# Mutating a nanobody against an antirestriction protein

The target was an antirestriction protein from Alcaligenaceae, possibly a single domain of it.

Target sequence: MIHDLQIHVTEITDEQRFCFTSKLFGERAFLEGEIAVYQWMRQLCTTYNGGYWRFFSLSNGGYFMQPDVDDTLHLVWPLNWSDEVVSAQAAGIVATMFGLSQAMATFSDEVMIENYHKLREFLGQHPESRAMFRLID

Starting nanobody, numbered sequentially like the target: EVQLVESGGGLVQAGGSLRLSCAASGSTVRSFLMRWYRQAPGKQRELVASILSIGFIYYVDSVKGRFTISRDNAENTLYLQMNSLKPEDTAVYYCWDLRLGGGISRYWGQGTQVTVSS

Here is the predicted structure of the unmutated complex.
């Protein structure tokens, strides 16, 4: 039976973190992609000032990263008039999707399209899905 | 099913301009990522320019400053304004459209010939 649609999250720790960005963005775009995620987090969240990021894999084969903070984050994207208060996980997923989107403009590698789609599937089941969709619309 | 139709190609003297259009039909799902590719005889198809629904734009170095990609979201039409054309821009230009709905859908146009004479 293939009707288990629940996507499960596993944190990537220790030495396995080393390969995360190449799995997310591919071998050509991983450096530029990671930088784009951090830059988008700064642009979306004026109170963001850097820090440690946690890396995650999804049971559908996707990936995302999130800032290691305990508080909710205020994300604003003027282009689509969104203004949302979300968890660190939701903020991280949104920043990851913006980073993937920016890298996909520059690099034609298919891995990022597949990873964007898989992450979007997980976003669809997320408790904060409406806020996140408003931000990435 | 989405159909992409390119237009605006033709023969032009070096230094001239052309405006390519790509009209999409057959779907209510908005485009996520649109690109122009080109393929010269005997060469591989290459990415020329990209535009995402959220406004990101990319150009390959050889066309930067000369070509402008744009889109009309209301009409699902992609444009490529090509100025200061050079003989090396001679190619078949293809429109490419990526849509995200219930899955990943990729569409190619049939191509439009651009020929730049010296």
């Amino acid at each position: 039976m293939i009707h288990d649609l629940q996507i499960h999250v596993t944190e990537i720790t220790d030495e396995q973190r080393f390969c995360f960005t190449s799995k997310l963005f591919g071998e050509r775009a991983f450096l530029e992609g990671e930088i784009a995620v951090y830059q988008w987090m700064r642009q979306l969240c004026t109170t963001y000032n850097g820090g440690y990021w946690r890396f995650f894999s999804l049971s559908n084969g996707g990936y995302f990263m999130q800032p290691d903070v305990d508080d909710t984050l205020h994300l604003v994207w003027p282009l689509n008039w969104s203004d949302e208060v979300v968890s660190a996980q939701a903020a991280g997923i949104v920043a990851t999707m913006f980073g993937l989107s920016q890298a996909m403009a520059t690099f034609s590698d298919e891995v990022m399209i597949e990873n964007y789609h898989k992450l979007r599937e997980f976003l669809g089941q997320h408790p904060e899905s409406r806020a996140m969709f408003r931000l990435i619309d | 099913e989405v159909q992409l139709v390119e237009s605006g190609g033709g023969l032009v003297q070096a230094g001239g301009s052309l405006r390519l259009s790509c009209a999409a039909s057959g779907s209510t799902v908005r485009s996520f990522l649109m690109r122009w590719y080109r393929q010269a005889p005997g060469k591989q198809r290459e990415l020329v320019a990209s535009i995402l629904s959220i406004g990101f734009i990319y150009y390959v170095d050889s066309v930067k400053g000369r070509f402008t990609i744009s889109r009309d979201n209301a009409e699902n039409t992609l444009y490529l304004q090509m100025n200061s054309l050079k003989p090396e821009d001679t190619a078949v230009y293809y429109c490419w459209d990526l849509r995200l709905g219930g899955g990943i859908s990729r569409y190619w146009g049939q191509g439009t010939q651009v020929t730049v004479s010296s």

Every structure and binding outcome here came from computation, and none was measured.

## 1. Position 52

With threonine in place of Leu52, the nanobody was predicted to bind much more weakly than the starting design. This CDR2 leucine had rested against the target's Ser101 and Ala105, and the candidate could not be placed reliably on the target. Threonine is shorter and more polar, so it may have left that small helical patch uncovered.

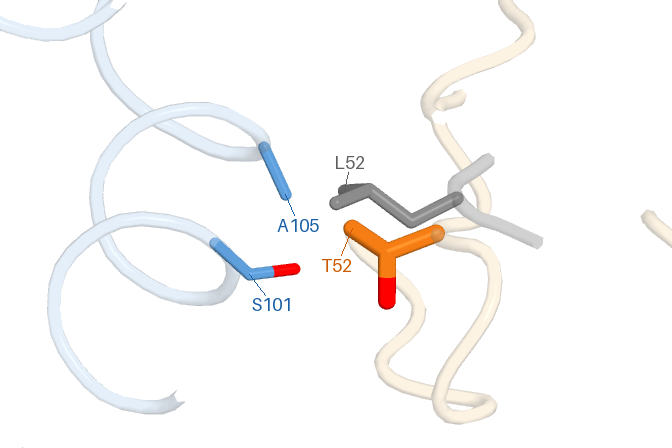
Threonine (orange) in place of Leu52 (gray), with the target's Ser101 and Ala105 (blue). Each close-up shows one of several predicted models, with close polar atoms joined by dashes; some don't hold up in repeat predictions, and the text doesn't count them.

## 2. Position 98

Valine in place of Leu98 sharply diminished predicted affinity relative to the parent sequence, still the starting design. In CDR3, the leucine had made a hydrophobic contact with the target's Ile113. No dependable model of the complex emerged with valine, which is also nonpolar but perhaps lacked the necessary reach.

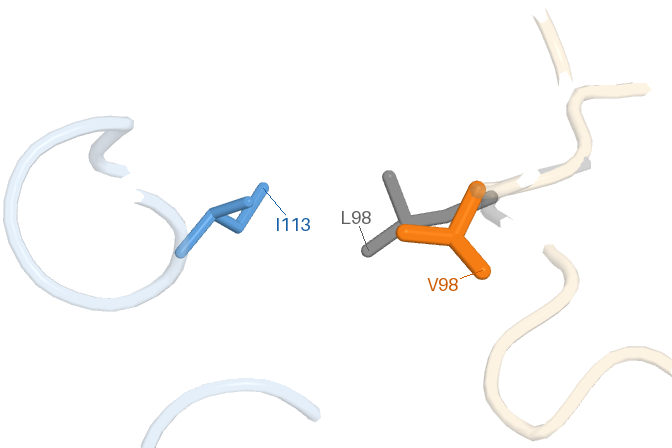
Valine in place of Leu98, overlaid on the parent's pose beside the target's Ile113.

## 3. Position 102

With serine in place of Gly102, the complex showed improved binding in the prediction, and this candidate became the parent sequence. The CDR3 glycine had only grazed the target's His117, whereas serine hydrogen-bonded to it through its own backbone. Elsewhere, the binder's Ile54 gained contact with target Ser101, and its Trp96 lost contact with target Ile113. Since glycine can make the same backbone bond, serine may have helped by restricting the loop's flexibility.

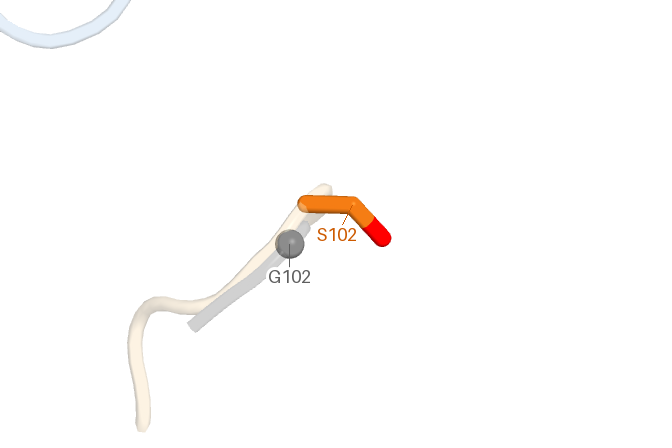
Serine in place of Gly102, with no target residue near enough to be drawn.

## 4. Position 33

The predicted affinity conferred by phenylalanine in place of Leu33 trailed that of the parent sequence. This CDR1 leucine had only brushed the target's Met104. The ring lay against both Met104 and Ala105, but the binder's Ile54 came away from target Ser101. The added bulk may have gained local contact at the expense of the neighboring loop's fit.

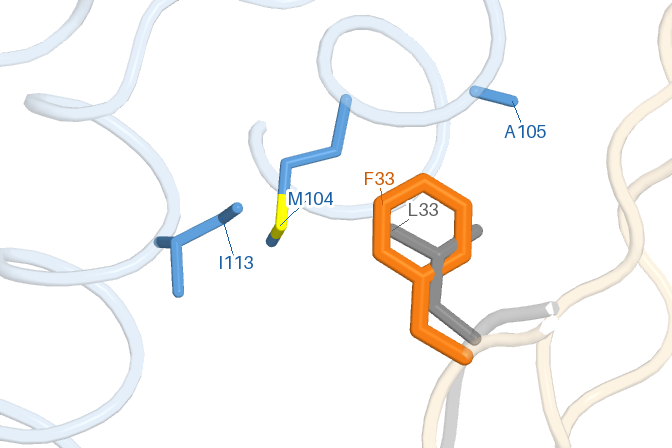
Phenylalanine in place of Leu33, near the target's Met104, Ala105 and Ile113.

## 5. Position 103

The candidate with proline in place of Gly103 was expected to bind less strongly than the parent sequence. The glycine had skimmed the target's His117, while proline made no persistent contact, and the binder's adjacent Ile104 lost its contact with target Glu114. Proline tightly constrains the backbone and may have bent CDR3 out of a useful shape.

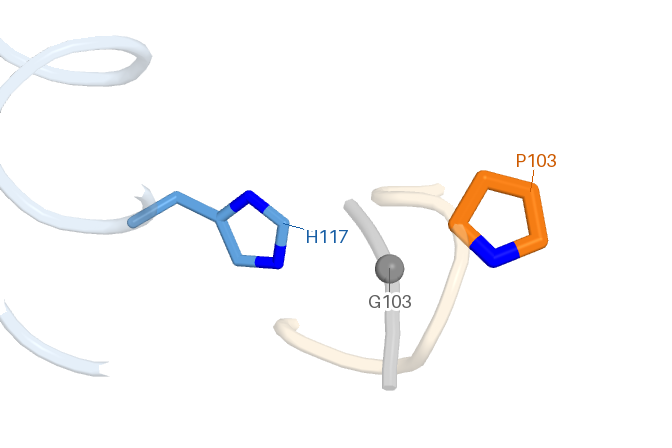
Proline in place of Gly103, near the target's His117.

## 6. Position 100

Tyrosine in place of Leu100 raised predicted affinity over the parent sequence and was carried forward alongside Ser102. The CDR3 leucine had touched the target's Tyr116 and His117. Tyrosine kept those contacts, extended to Ile113 and Arg120, and hydrogen-bonded to the backbone of Ile113. The binder's Trp96 also regained target Ile113, although its Ile54 left target Ser101. A broad ring with a polar tip probably suited this stretch of helix, which offered both surface to cover and a hydrogen-bond partner.

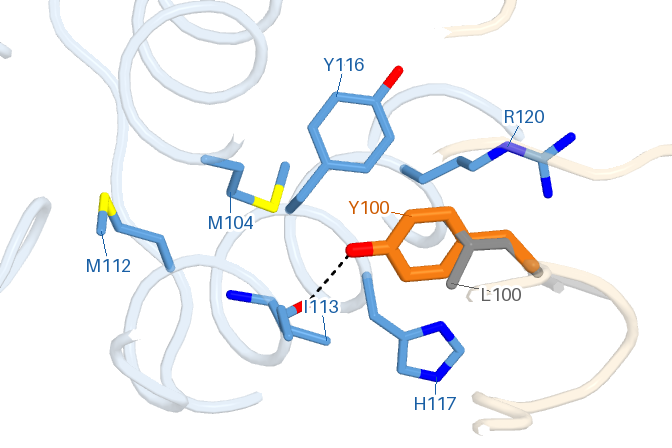
Tyrosine in place of Leu100, among the target's Met104, Met112, Ile113, Tyr116, His117 and Arg120.

## 7. Position 58

With asparagine in place of Tyr58, modelled binding improved, and the mutation joined Ser102 and Tyr100 in the parent sequence. Both the old and new CDR2 side chains lay against the target's Ala105 and Thr106, so the contacts did not explain the gain. Evidently this edge of the interface did not require an aromatic ring.

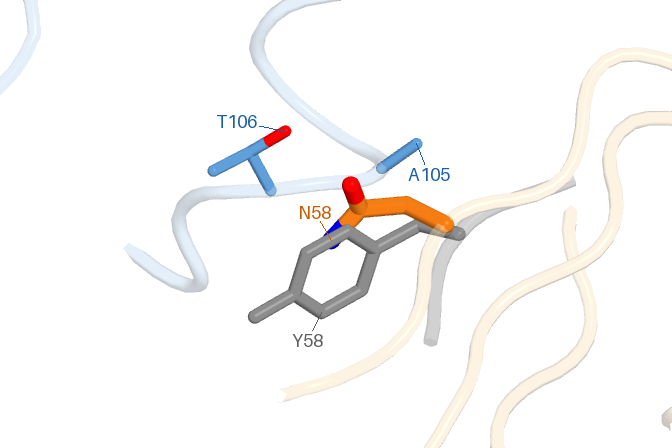
Asparagine in place of Tyr58, beside the target's Ala105 and Thr106.

## 8. Position 106

The computed affinity with tyrosine in place of Arg106 fell short of the parent's. This CDR3 arginine had formed a salt bridge with the target's Glu110, which tyrosine scarcely reached. A neutral ring cannot pair charges with a carboxylate, and that loss was the likely cost.

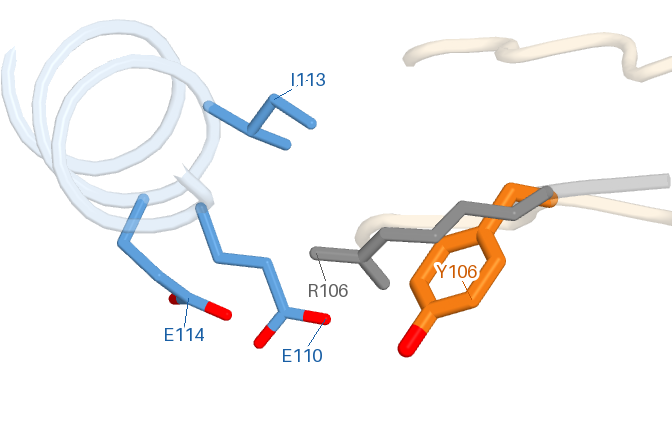
Tyrosine in place of Arg106, near the target's Glu110, Ile113 and Glu114.

## 9. Position 50

The candidate carrying alanine in place of Ser50 was predicted to bind far less strongly than the parent sequence. The CDR2 serine had both touched the target's Ala105 and hydrogen-bonded to its backbone. Alanine kept the contact but had no hydroxyl for the bond. Farther away, the binder's Ile54 and Tyr100 lost their respective contacts with target Phe98 and Arg120, suggesting that this small polar anchor helped seat the whole nanobody.

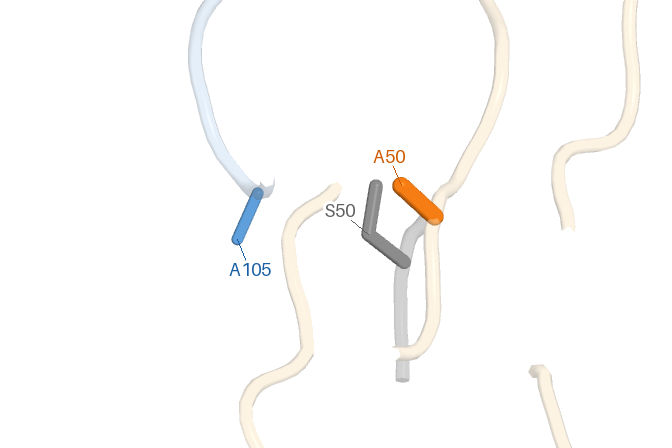
Alanine in place of Ser50, beside the target's Ala105.

## 10. Position 35

Histidine in place of Arg35 left predicted affinity greatly diminished relative to the parent sequence. The CDR1 arginine had hydrogen-bonded to the backbone of the target's Met104 and Phe107 and leaned against Ser108, where a helix gives way to a loop. Such helix ends tend to expose carbonyl oxygens, good partners for arginine. Histidine, shorter and usually neutral, probably could not bridge them, and the candidate had no well-defined binding position.

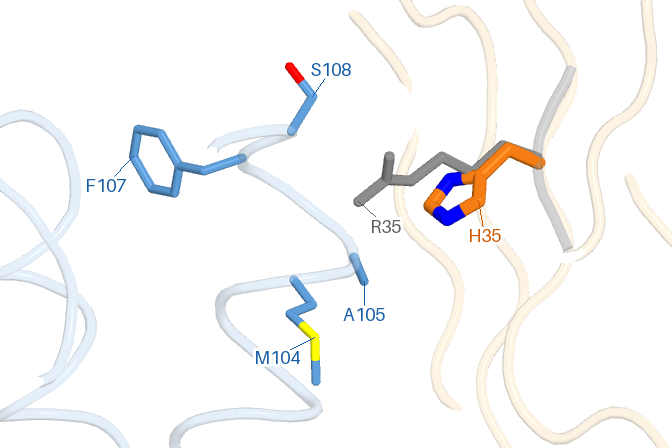
Histidine in place of Arg35, overlaid on the parent's pose with the target's Met104, Ala105, Phe107 and Ser108.

## 11. Position 50

With tyrosine in place of Ser50, the complex showed severely impaired binding in the prediction. The serine's hydrogen bond to the backbone of target Ala105 could not be traced in this candidate, whose placement was uncertain. Tyrosine has a hydroxyl too, but holds it at the far end of a large ring. Together with the alanine result, this suggested a need for a hydrogen-bonding group on a short side chain.

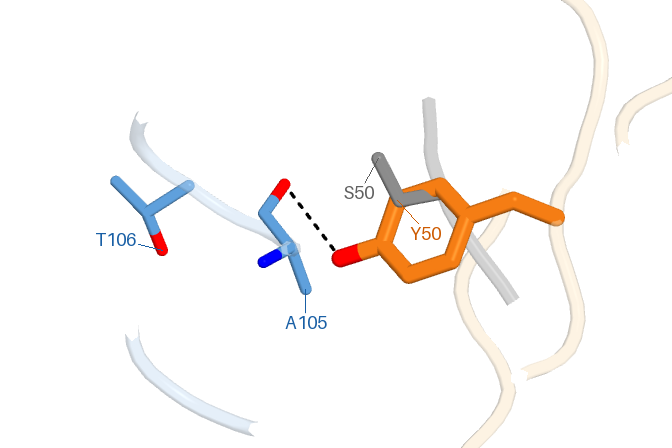
Tyrosine in place of Ser50, near the target's Ala105 and Thr106.

## 12. Position 35

The affinity expected from glutamate in place of Arg35 lagged far behind that of the parent sequence. Arginine had donated hydrogen bonds to the backbone of target Met104 and Phe107, whereas glutamate gave no trustworthy arrangement of the complex. Its carboxylate accepts hydrogen bonds and would presumably have been repelled by those backbone oxygens.

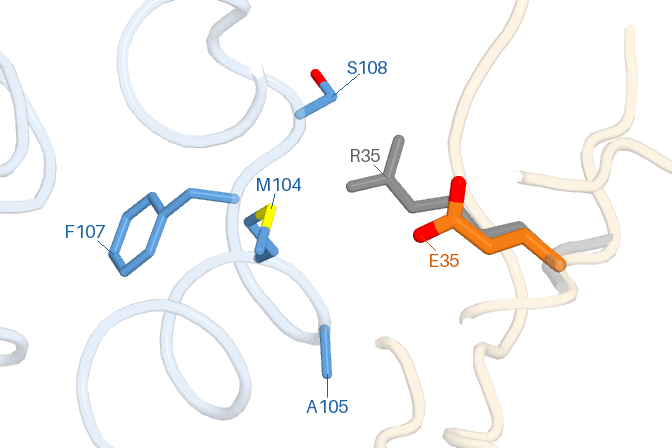
Glutamate in place of Arg35, overlaid on the parent's pose with the target's Met104, Ala105, Phe107 and Ser108.

## 13. Position 100

With valine in place of Tyr100, the nanobody was predicted to bind much less strongly than the parent sequence. Valine still touched the target's Tyr116 and His117, but lost Arg120 and both the packing and the hydrogen bond at Ile113. A backbone hydrogen bond from the binder's Ser102 to target His117, by then absent in the parent, reappeared without compensating. As with the original leucine, an aliphatic side chain seemed unable to match tyrosine's reach and polar tip.

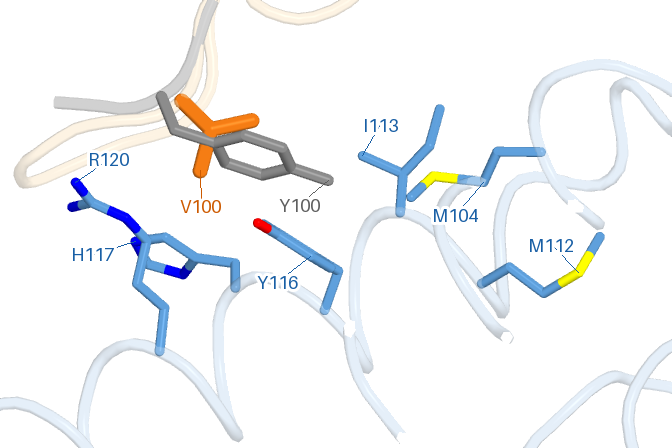
Valine in place of Tyr100, among the target's Met104, Met112, Ile113, Tyr116, His117 and Arg120.

## 14. Position 35

Isoleucine in place of Arg35 cut computed affinity steeply relative to the parent sequence. The hydrogen bonds to the backbone of target Met104 and Phe107 disappeared, leaving only a glancing contact with Ser108. The binder's Tyr37 gained a hydrogen bond to that serine, which was not enough. Like histidine and glutamate, isoleucine lacked the long, positively charged donor that this site appeared to need.

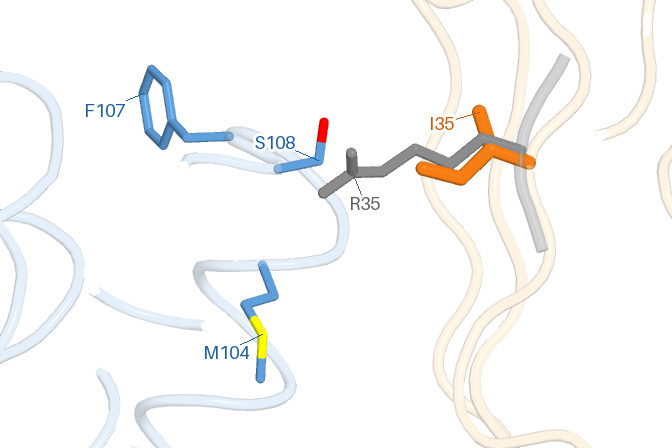
Isoleucine in place of Arg35, near the target's Met104, Phe107 and Ser108.

## 15. Position 104

With leucine in place of Ile104, modelled binding was heavily impaired. The CDR3 isoleucine had lain across the target's Ile113, Glu114 and His117, and leucine retained only His117. The binder's Tyr100 also lost its hydrogen bond to the backbone of target Ile113. Because the two side chains are isomers, the likely cause was shape: isoleucine's branch near the backbone may have fitted the helix and supported the surrounding loop.

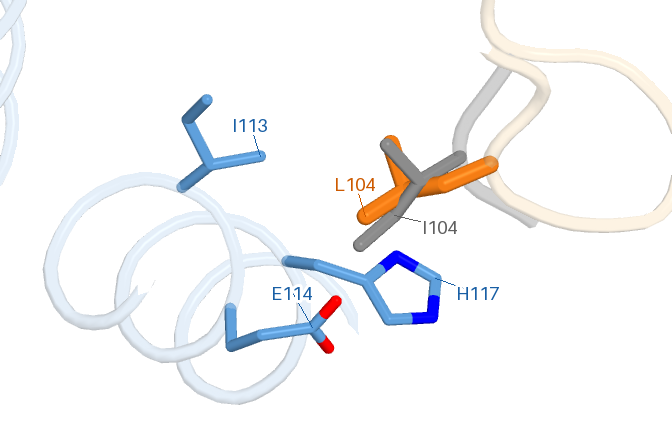
Leucine in place of Ile104, beside the target's Ile113, Glu114 and His117.

## 16. Position 56

The predicted affinity conferred by threonine in place of Phe56 was below that of the parent sequence. The CDR2 phenylalanine had covered the target's Gln102 and Ala105, while threonine made no lasting contact. It was probably too short to span the gap that the ring had filled.

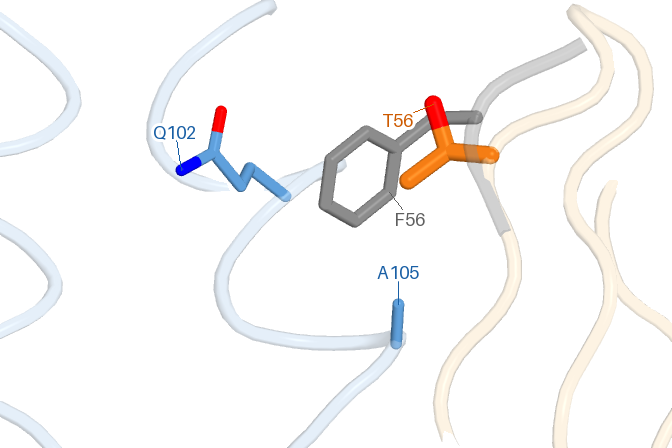
Threonine in place of Phe56, near the target's Gln102 and Ala105.

## 17. Position 32

The candidate with leucine in place of Phe32 was expected to bind far more weakly than the parent sequence. The CDR1 ring had contacted the target's Ser101, Met104 and Tyr116, and leucine kept only Tyr116. The binder's Tyr100 lost its hydrogen bond to target Ile113, and its Ile104 left target Glu114, although its Ile54 picked up target Trp40. These distant changes suggested that the ring had helped hold CDR3 against the target as well as filling its own site.

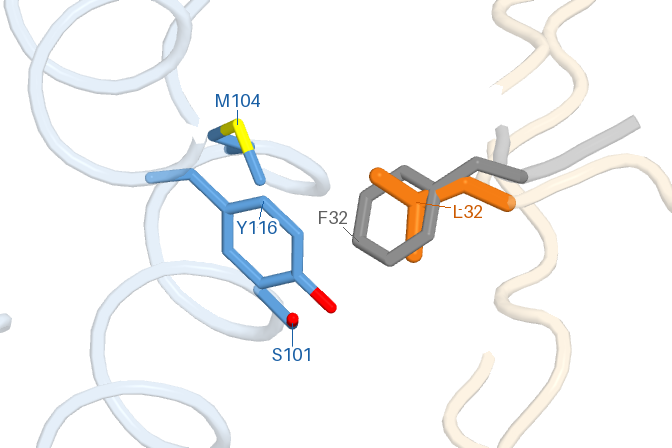
Leucine in place of Phe32, among the target's Ser101, Met104 and Tyr116.

## 18. Position 98

Lysine in place of Leu98 lowered predicted affinity greatly relative to the parent sequence. Leucine had sat against the target's Ile113, and with lysine the complex could not be modelled convincingly. Burying a charge beside a nonpolar side chain is costly. Since uncharged valine had also fared poorly, the site probably called for leucine's shape as well as its hydrophobicity.

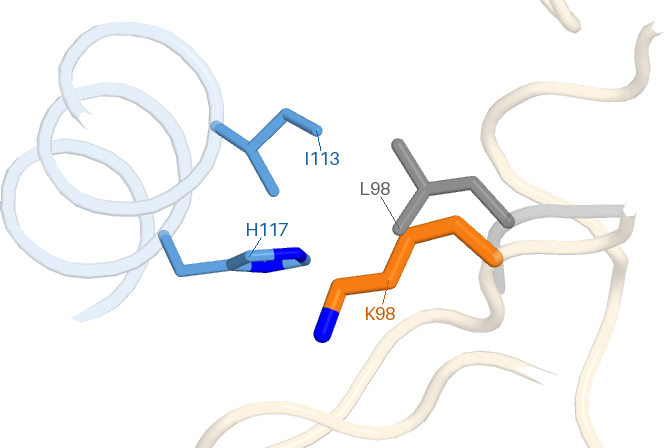
Lysine in place of Leu98, near the target's Ile113 and His117.

## The resulting design

The best design overall was candidate 7, which combined serine in place of Gly102, tyrosine in place of Leu100 and asparagine in place of Tyr58. It was predicted to bind far better than the starting nanobody, and its interface was modelled with confidence.

Its sequence: EVQLVESGGGLVQAGGSLRLSCAASGSTVRSFLMRWYRQAPGKQRELVASILSIGFINYVDSVKGRFTISRDNAENTLYLQMNSLKPEDTAVYYCWDLRYGSGISRYWGQGTQVTVSS

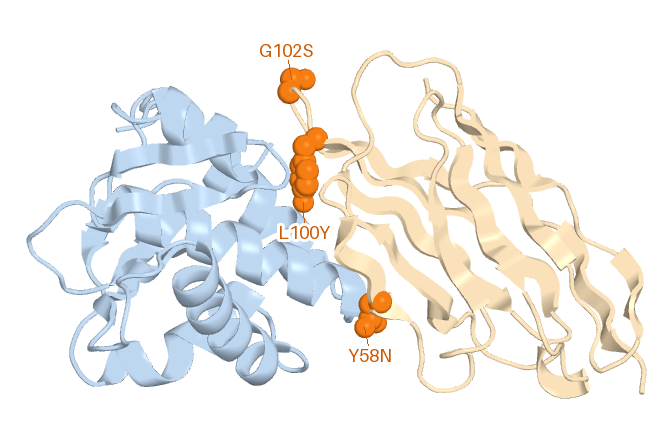
The whole complex, with the target in pale blue, the binder in pale orange and the side chains that differ from the start as orange spheres.

## What the predictions favored

The predictions favored a binder that hydrogen-bonded to the target's backbone and surrounded those bonds with closely fitted side chains. Binder Arg35 supplied a long, positive donor for target Met104 and Phe107, and binder Ser50 a compact hydroxyl for target Ala105. Binder Tyr100 bonded to target Ile113 while its ring stretched along Tyr116, His117 and Arg120.

Around these anchors, the preferred binder had aromatic Phe32 against target Ser101, Met104 and Tyr116, and aromatic Phe56 over target Gln102 and Ala105. It kept Leu52 beside target Ser101, and Leu98 and Ile104 against target Ile113. Positively charged Arg106 paired with target Glu110. Binder positions 58 and 102 did better with the small polar residues asparagine and serine, though for less clear reasons.

The predictions argued against removing the binder's backbone-bonding side chains or its salt bridge, shrinking its hydrophobic contacts, adding bulk at positions 33 or 50, and introducing a charge at 98 or proline at 103. Even conservative exchanges at binder positions 98 and 104 carried large predicted losses, so the surface around target Ile113 appeared to demand a matching shape as well as nonpolar chemistry.